A leucine on a loop of NADH-quinone oxidoreductase subunit C sat at the heart of this site: the starting nanobody put three aromatic side chains against it and hydrogen-bonded to its backbone. Every structure and binding outcome here was predicted in silico, and nothing was measured.

Bacterial target: MTLEEIHQKLLTKFPQAVQGIEETVPEKSLKINPEHIISVIRFMKEEMQFETLGDLCGLDYPALPASCVAYHMQSYAHKMVVRLKCYLPRDGASIESVTALFKAANWLEREAFDMFGIRFNGHPELRRILCPEDWVGHPLRKDYQTPDYYNGMPVPLYFDNSNESPAGNAKT

Starting nanobody, numbered sequentially rather than by an antibody scheme: EVQLVESGGGLVQAGGSLRLSCAASGSISGFISVGWYRQAPGKQRVVVASISRYGSTYYSNSVKGRFTISRDNAKNTVYLQMNSLKPEDTAVYYCWLFDLGGEYYWGQGTQVTVSS

This is the structural model for those sequences.
């Protein structure tokens, strides 16, 4: 099963939730409307044999501005990992928790909250774990340690994300 | 499908002001963010200013304090007020919208030329 086949199956099932493939290095991602993330992930887990959440992490794009949650969905049957990305407003980043579907999400969502300030609605114990509660700021957001010397903030075709190439140009 | 049309560009003397407008064919209130980028001849596109759905703004260091982004959701329009213009601000300016699906929409651009 290929990523393009997975994309097409998800698009058929969720035509309003699934967007294009994001062409990034080292891995491609499926862009998912965050309002439908639970439905998409449930379907992948229950109907497509993606039964393991390998990773969940936050991403920060100050110049958009946006935050993002990336999910690594693993399938042993298909011998593959699919990366899902949900973009969120940076100054109010919230998304439904997937802890009801994956126990591993409990700690991973707390880490993303602690480091990026992304809130996970319905998480049973969302509080800081790596920084004290009185710690100012979220240390993995780019503006937390970004030098003022930066002259080229990310453009729509260019993202300054340490683990990604610039996202593909959106169609005009 | 959202179409964007920029206007308000032109020739202006250094130290002058321009106000760019970006009219959208549909609602802009549901987008994650809206913004402006520019491209000078032979250079990469760079973000100039952006504003989130909830009002937080971003400005590049080269324009901070001189440019102000705003939007009018009722008119589906994004504005860029450019004051104290410099020859380095000469570029084609594009507005963009960024949606919940992680997609960009942008227009054809408007030329801004700042003479010394």
């Amino acid at each position: 099963m290929t990523l393009e086949e997975i994309h097409q199956k998800l698009l058929t099932k969720f035509p309003q939730a699934v967007q294009g493939i994001e062409e990034t290095v080292p891995e491609k991602s499926l862009k998912i409307n965050p309002e439908h993330i639970i439905s998409v992930i449930r379907f992948m887990k229950e109907e497509m044999q993606f039964e393991t959440l390998g990773d969940l992490c936050g991403l920060d794009y100050p110049a958009l501005p946006a935050s993002c949650v990336a999910y690594h969905m693993q399938s042993y049957a298909h011998k593959m990992v699919v990366r899902l990305k949900c973009y969120l407003p940076r100054d109010g980043a919230s998304i439904e928790s997937v802890t009801a579907l994956f126990k591993a999400a409990n700690w991973l969502e707390r880490e993303a909250f602690d480091m990026f300030g992304i809130r996970f609605n319905g998480h049973p114990e969302l509080r800081r774990i790596l920084c004290p509660e009185d710690w100012v700021g979220h240390p993995l957001r780019k503006d937390y340690q970004t030098p003022d010397y930066y002259n080229g903030m990310p453009v729509p075709l260019y993202f300054d994300n340490s683990n990604e190439s610039p996202a593909g140009n959106a169609k005009t | 499908e959202v179409q964007l049309v920029e206007s308000g560009g032109g020739l202006v003397q250094a130290g002058g002001s321009l106000r760019l407008s970006c009219a959208a064919s549909g609602s802009i209130s549901g987008f994650i963010s809206v913004g402006w980028y520019r491209q000078a001849p032979g250079k990469q596109r760079v973000v100039v200013a952006s504003i989130s759905r909830y009002g937080s703004t971003y400005y590049s260091n080269s324009v901070k304090g001189r440019f102000t982004i705003s939007r009018d959701n009722a008119k589906n329009t994004v504005y860029l007020q450019m004051n104290s213009l410099k020859p380095e601000d000469t570029a084609v300016y594009y507005c963009w919208l960024f949606d919940l699906g992680g997609e960009y929409y942008w227009g054809q651009g408007t030329q801004v030329t700042v003479s010394s």

That leucine was L64. Each variant was compared with the parent sequence, meaning the best design up to that point.

Predicted binding under W96→L was severely impaired. At the base of CDR3, the tryptophan had rested against target L64, and with leucine the model found no reliable complex. A smaller aliphatic side chain probably could not replace the broad indole surface.

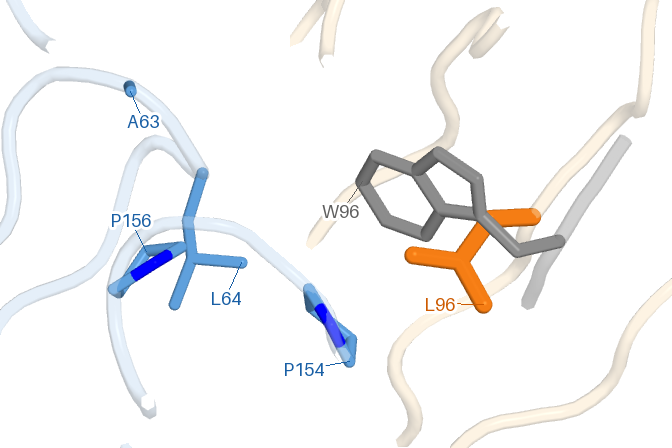
W96→L near target A63, L64 and P154, with the old side chain gray, the new one orange and target residues blue. Dashes in these pictures mark polar contacts in a single prediction; the discussion ignores those that don't recur across predictions.

Benchmarked against the parent sequence, the I32→L variant ranked far lower for predicted binding. This CDR1 isoleucine had nestled among target A66, Y87, L88 and P89, whereas the variant could not be placed with confidence. The two side chains are isomers, which suggested that shape mattered beyond hydrophobicity.

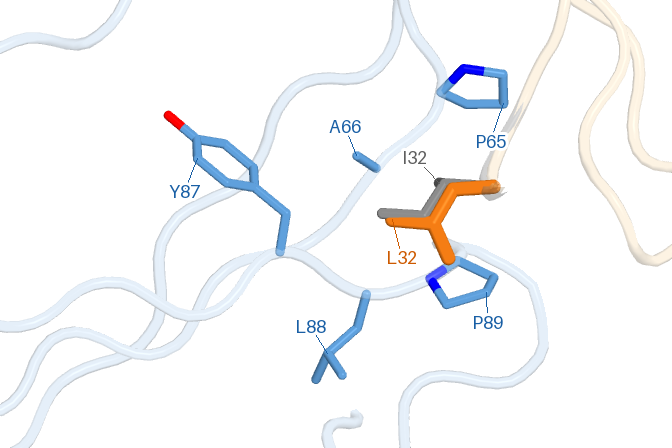
I32→L, overlaid on the parent pose, near target A66, Y87, L88 and P89.

With G101→L and Y104→F in CDR3, the binder was predicted to bind more tightly, and this became the parent sequence. G101 had only grazed target Q19 and K31, while leucine offered a side chain to lay against Q19 and N33. F104, lacking the hydroxyl, kept target L64 and exchanged F159 for the similarly nonpolar M153 and P154.

The pose also shifted. Framework Y37 reached target L157, Q44 packed against target Y158, and R45 made a backbone-to-backbone hydrogen bond with it, while W106 left target A170. Neither mutation could be credited alone.

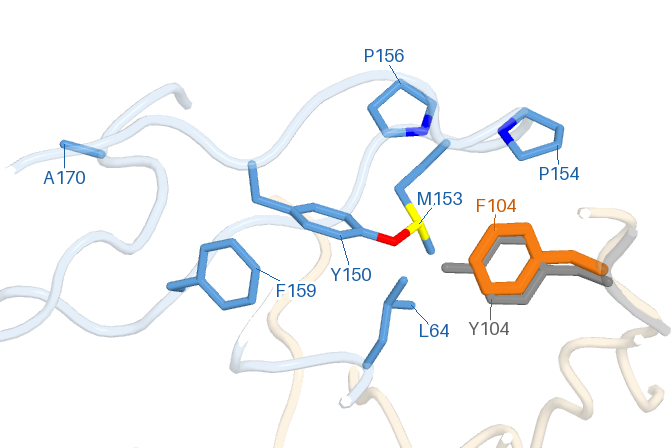
Y104→F among target L64, M153, P154 and F159.

Against the target, the S50→L and Y58→L variant was predicted to perform much worse than the parent sequence, and its placement was uncertain. In CDR2, S50 had hydrogen-bonded to the backbone of target A63 and L64, and Y58 had covered A63 and F159. Leucine can supply neither a hydroxyl nor an aromatic face, so either loss could have mattered.

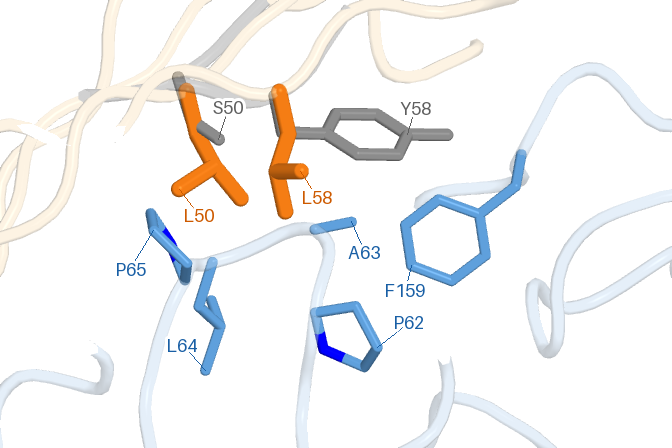
S50→L and Y58→L, overlaid on the parent pose, near target A63, L64 and F159.

Modelled binding was impaired under Y54→F and L101→A. In CDR2, phenylalanine retained the tyrosine's contacts with target P89, D91 and G92. Alanine still touched target Q19 but no longer reached N33, although binder I32 picked up target A66. The shortened residue 101 was the likelier cause, but it was not tested separately.

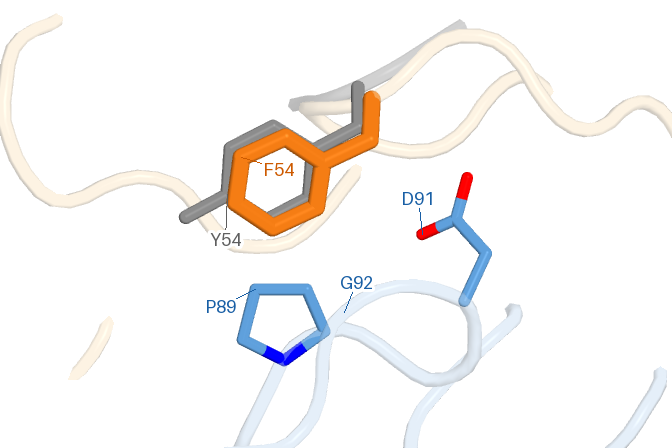
Y54→F beside target P89, D91 and G92.

Tried on the current parent sequence, I32→L ranked lower for predicted binding. This time leucine touched target Y87, L88 and P89, just as isoleucine had. Elsewhere, binder Y54 lost target G92, and binder S62 lost its backbone hydrogen bond to target D160. The local contacts did not explain the drop, though different branching may have nudged the whole binder.

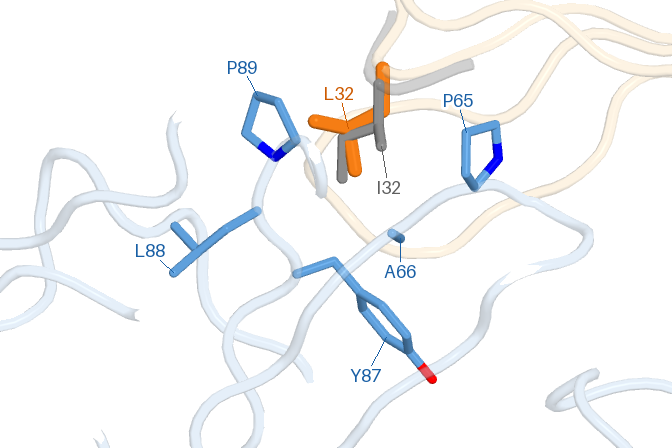
I32→L beside target Y87, L88 and P89.

With E103→R and F104→L, the binder was expected to bind far more loosely, and no dependable pose emerged. E103 had touched target Q19 and formed a salt bridge with K31, so arginine would bring like charges together. Leucine also removed the ring that had lain against target L64, M153 and P154.

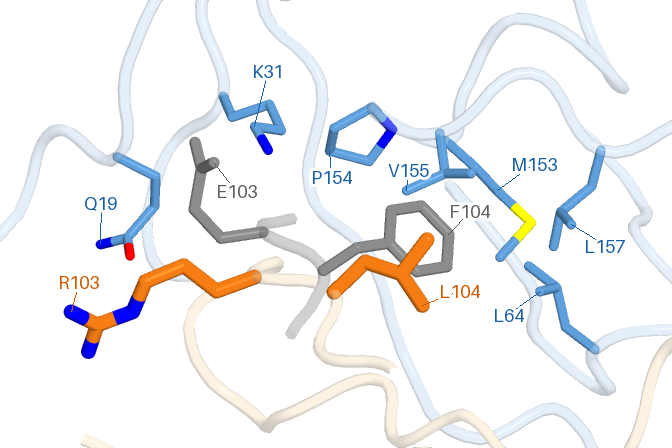
E103→R and F104→L near target Q19, K31, L64 and M153.

The I32→F and L100→T variant performed far worse than the parent sequence in the prediction, without a convincing bound arrangement. Phenylalanine may have been too bulky for the spot by target Y87, L88 and P89. In CDR3, threonine offered less nonpolar surface to target P34 than leucine had.

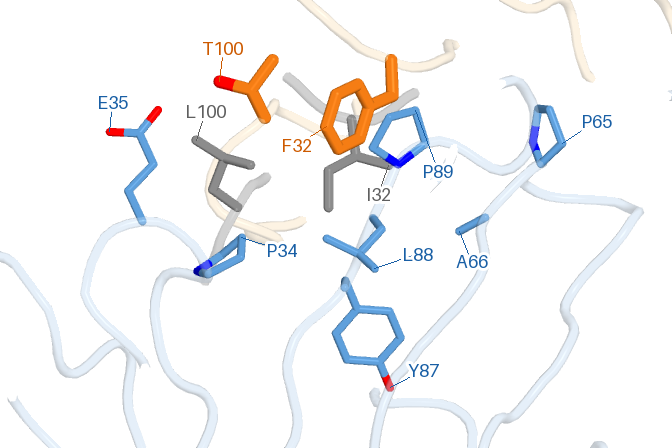
I32→F and L100→T near target P34, Y87, L88 and P89.

Computed binding suffered badly under G102→E. This CDR3 glycine had hydrogen-bonded to target K31 through its backbone, and the variant had no trustworthy pose. A glutamate near a lysine looks attractive, but the position probably needed glycine's small size or backbone freedom.

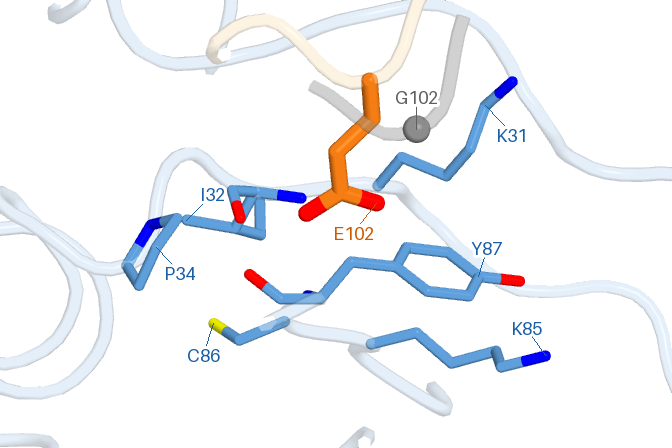
G102→E, overlaid on the parent pose, near target K31, P34 and Y87.

Benchmarked against the parent sequence, Y54→G with L100→Y ranked higher for predicted binding, and both were carried forward. Residue 54 gave up packing against target P89, D91 and G92 and gained a backbone hydrogen bond to D91. Y100 kept target P34 and extended to P89. Aromatic rings stack well on prolines, so CDR3 may have taken over coverage that CDR2 surrendered, although the two contributions were not separated.

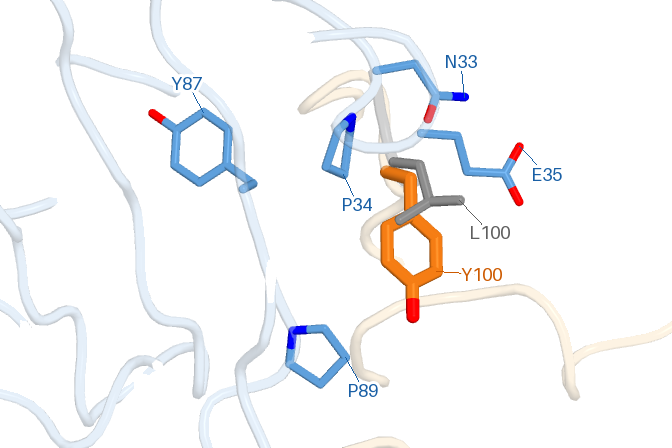
L100→Y near target P34, Y87 and P89.

Given S50→K and E103→L, the binder was predicted to bind much more loosely, and the model could not settle on a complex. Lysine is long for a position whose serine had bonded to the backbone of target A63 and L64, and leucine could not sustain the salt bridge to target K31.

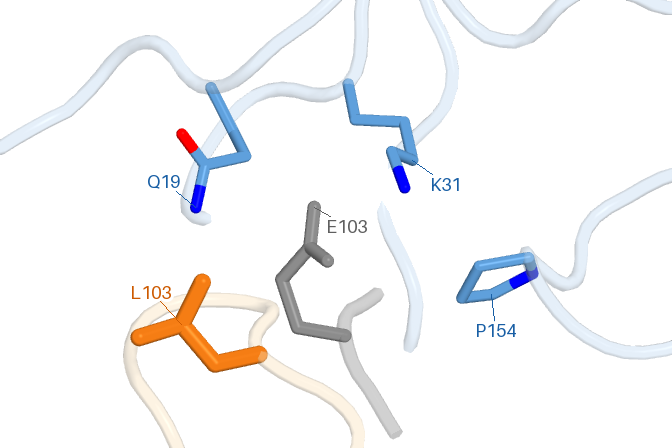
E103→L, overlaid on the parent pose, near target Q19 and K31.

Against the target, the Y58→V and F98→V variant was computed to perform far below the parent sequence. Y58 had lain on target P62 and A63, and F98 in CDR3 had spanned target L64 and Y87. The variant's orientation was unresolved, plausibly because valine was too short to replace one or both rings.

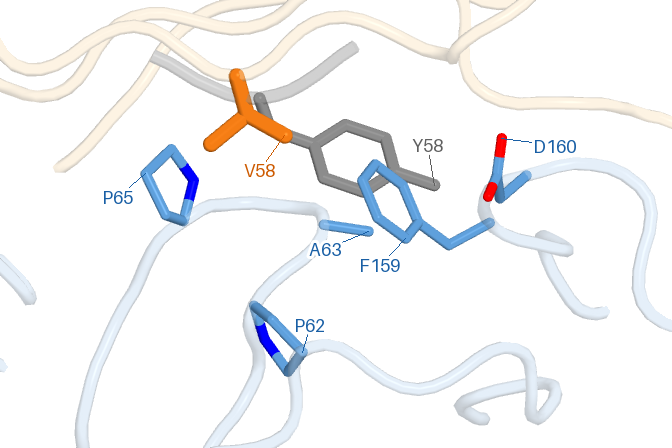
Y58→V near target P62, A63 and F159.

Predicted binding was strongly impaired under Y100→T and E103→N. Threonine merely brushed target P34 and its neighbors, and P89 was out of reach. Asparagine kept target Q19, but the salt bridge to K31 became an ordinary hydrogen bond. Binder S56 also lost its backbone bond to target D91. Both ring coverage and charge pairing had gone, so the blame could not be divided.

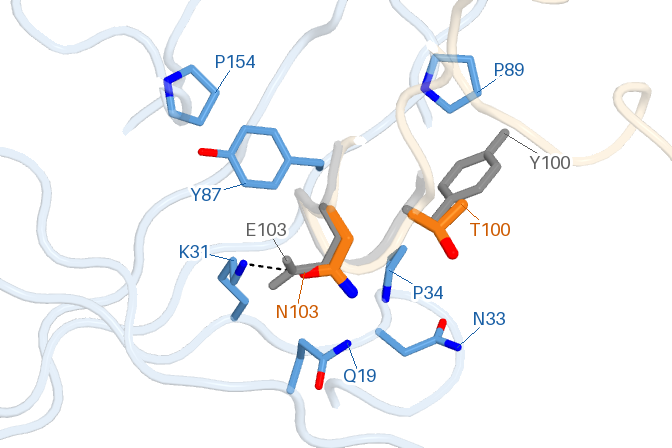
Y100→T and E103→N near target Q19, K31, P34 and P89.

On the updated parent sequence, E103→R with F104→L ranked far lower for predicted binding. Arginine still touched target Q19 but had no salt bridge to K31. L104 left target L64 and M153 for L157 and D160, bonding to the latter through its backbone.

The pose moved as well. Binder Q44, R45 and V47 gained target N151, M153 and A63, respectively, while V47 lost target F159 and S56 lost its backbone bond to target D91. The new contacts evidently did not compensate.

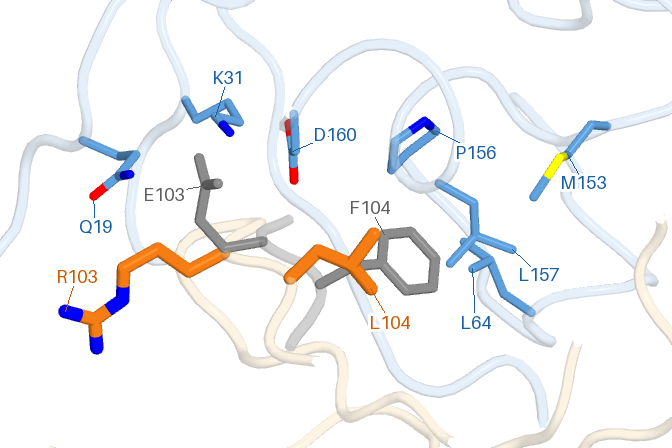
E103→R and F104→L near target K31, L64, L157 and D160.

Once S52→G was adopted in CDR2, the binder was predicted to bind more tightly, making this the parent sequence. Serine had packed against target P65 and hydrogen-bonded to D91, whereas glycine only skimmed P65. Binder Y58, however, gained a hydrogen bond to target N161. The local losses did not explain the improvement, but a smaller, more flexible residue may have let the loop settle better.

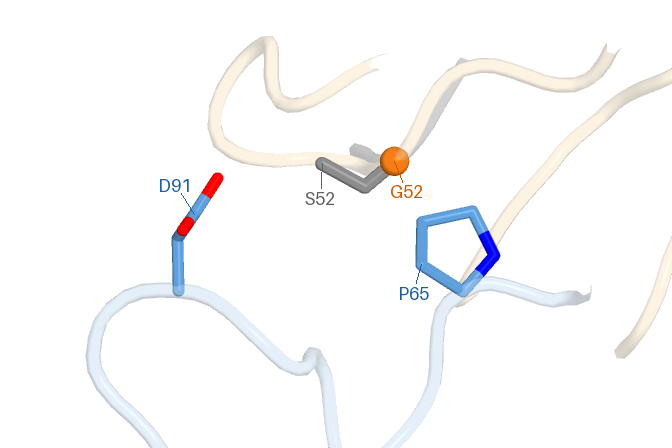
S52→G beside target P65 and D91.

The Y58→R variant was predicted to perform worse than the parent sequence. Tyrosine had covered target P62 and A63 while hydrogen-bonding to N161 and the backbone of D160. Arginine packed only against target F159, and binder R45 lost target L157. A flexible, charged chain apparently could not match a rigid ring tipped with a hydroxyl.

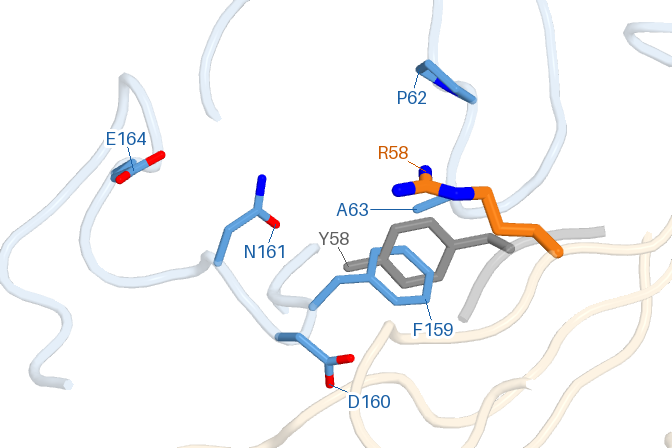
Y58→R near target P62, A63, F159, D160 and N161.

The best design overall carried S52→G, Y54→G, L100→Y, G101→L and Y104→F. It ranked far above the start for predicted binding, with a confidently modelled interface.

Final sequence: EVQLVESGGGLVQAGGSLRLSCAASGSISGFISVGWYRQAPGKQRVVVASIGRGGSTYYSNSVKGRFTISRDNAKNTVYLQMNSLKPEDTAVYYCWLFDYLGEFYWGQGTQVTVSS

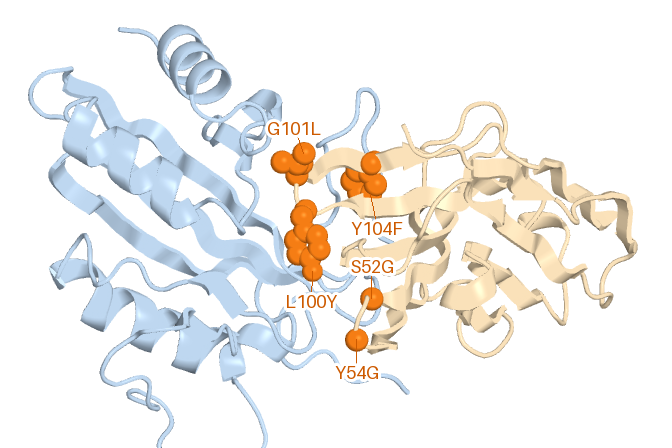
The final complex, with the target pale blue, the binder pale orange and side chains that differ from the start as orange spheres.

For this target, the predictions favored aromatic cover around L64, supplied by binder W96, F98 and F104, with serine at 50 bonding to that loop's backbone. They also favored isoleucine at 32 against target Y87 to P89, tyrosine at 58 for both packing and hydrogen bonding, and small glycines at 52 and 102.

Support for the rest of the pattern came from paired mutations, as it did for binder positions 50, 98 and 104, and was less direct: glycine at 54, tyrosine at 100 across target P34 and P89, leucine at 101 by target Q19 and N33, and an acid at 103 facing target K31. Framework Y37, Q44, R45 and V47 held the target's L157 to F159 stretch, but were never varied.

The predictions argued against shrinking the aromatics at 58, 96, 98, 100 and 104, reshaping I32, enlarging S50 or G102, and neutralizing or reversing the charge at 103.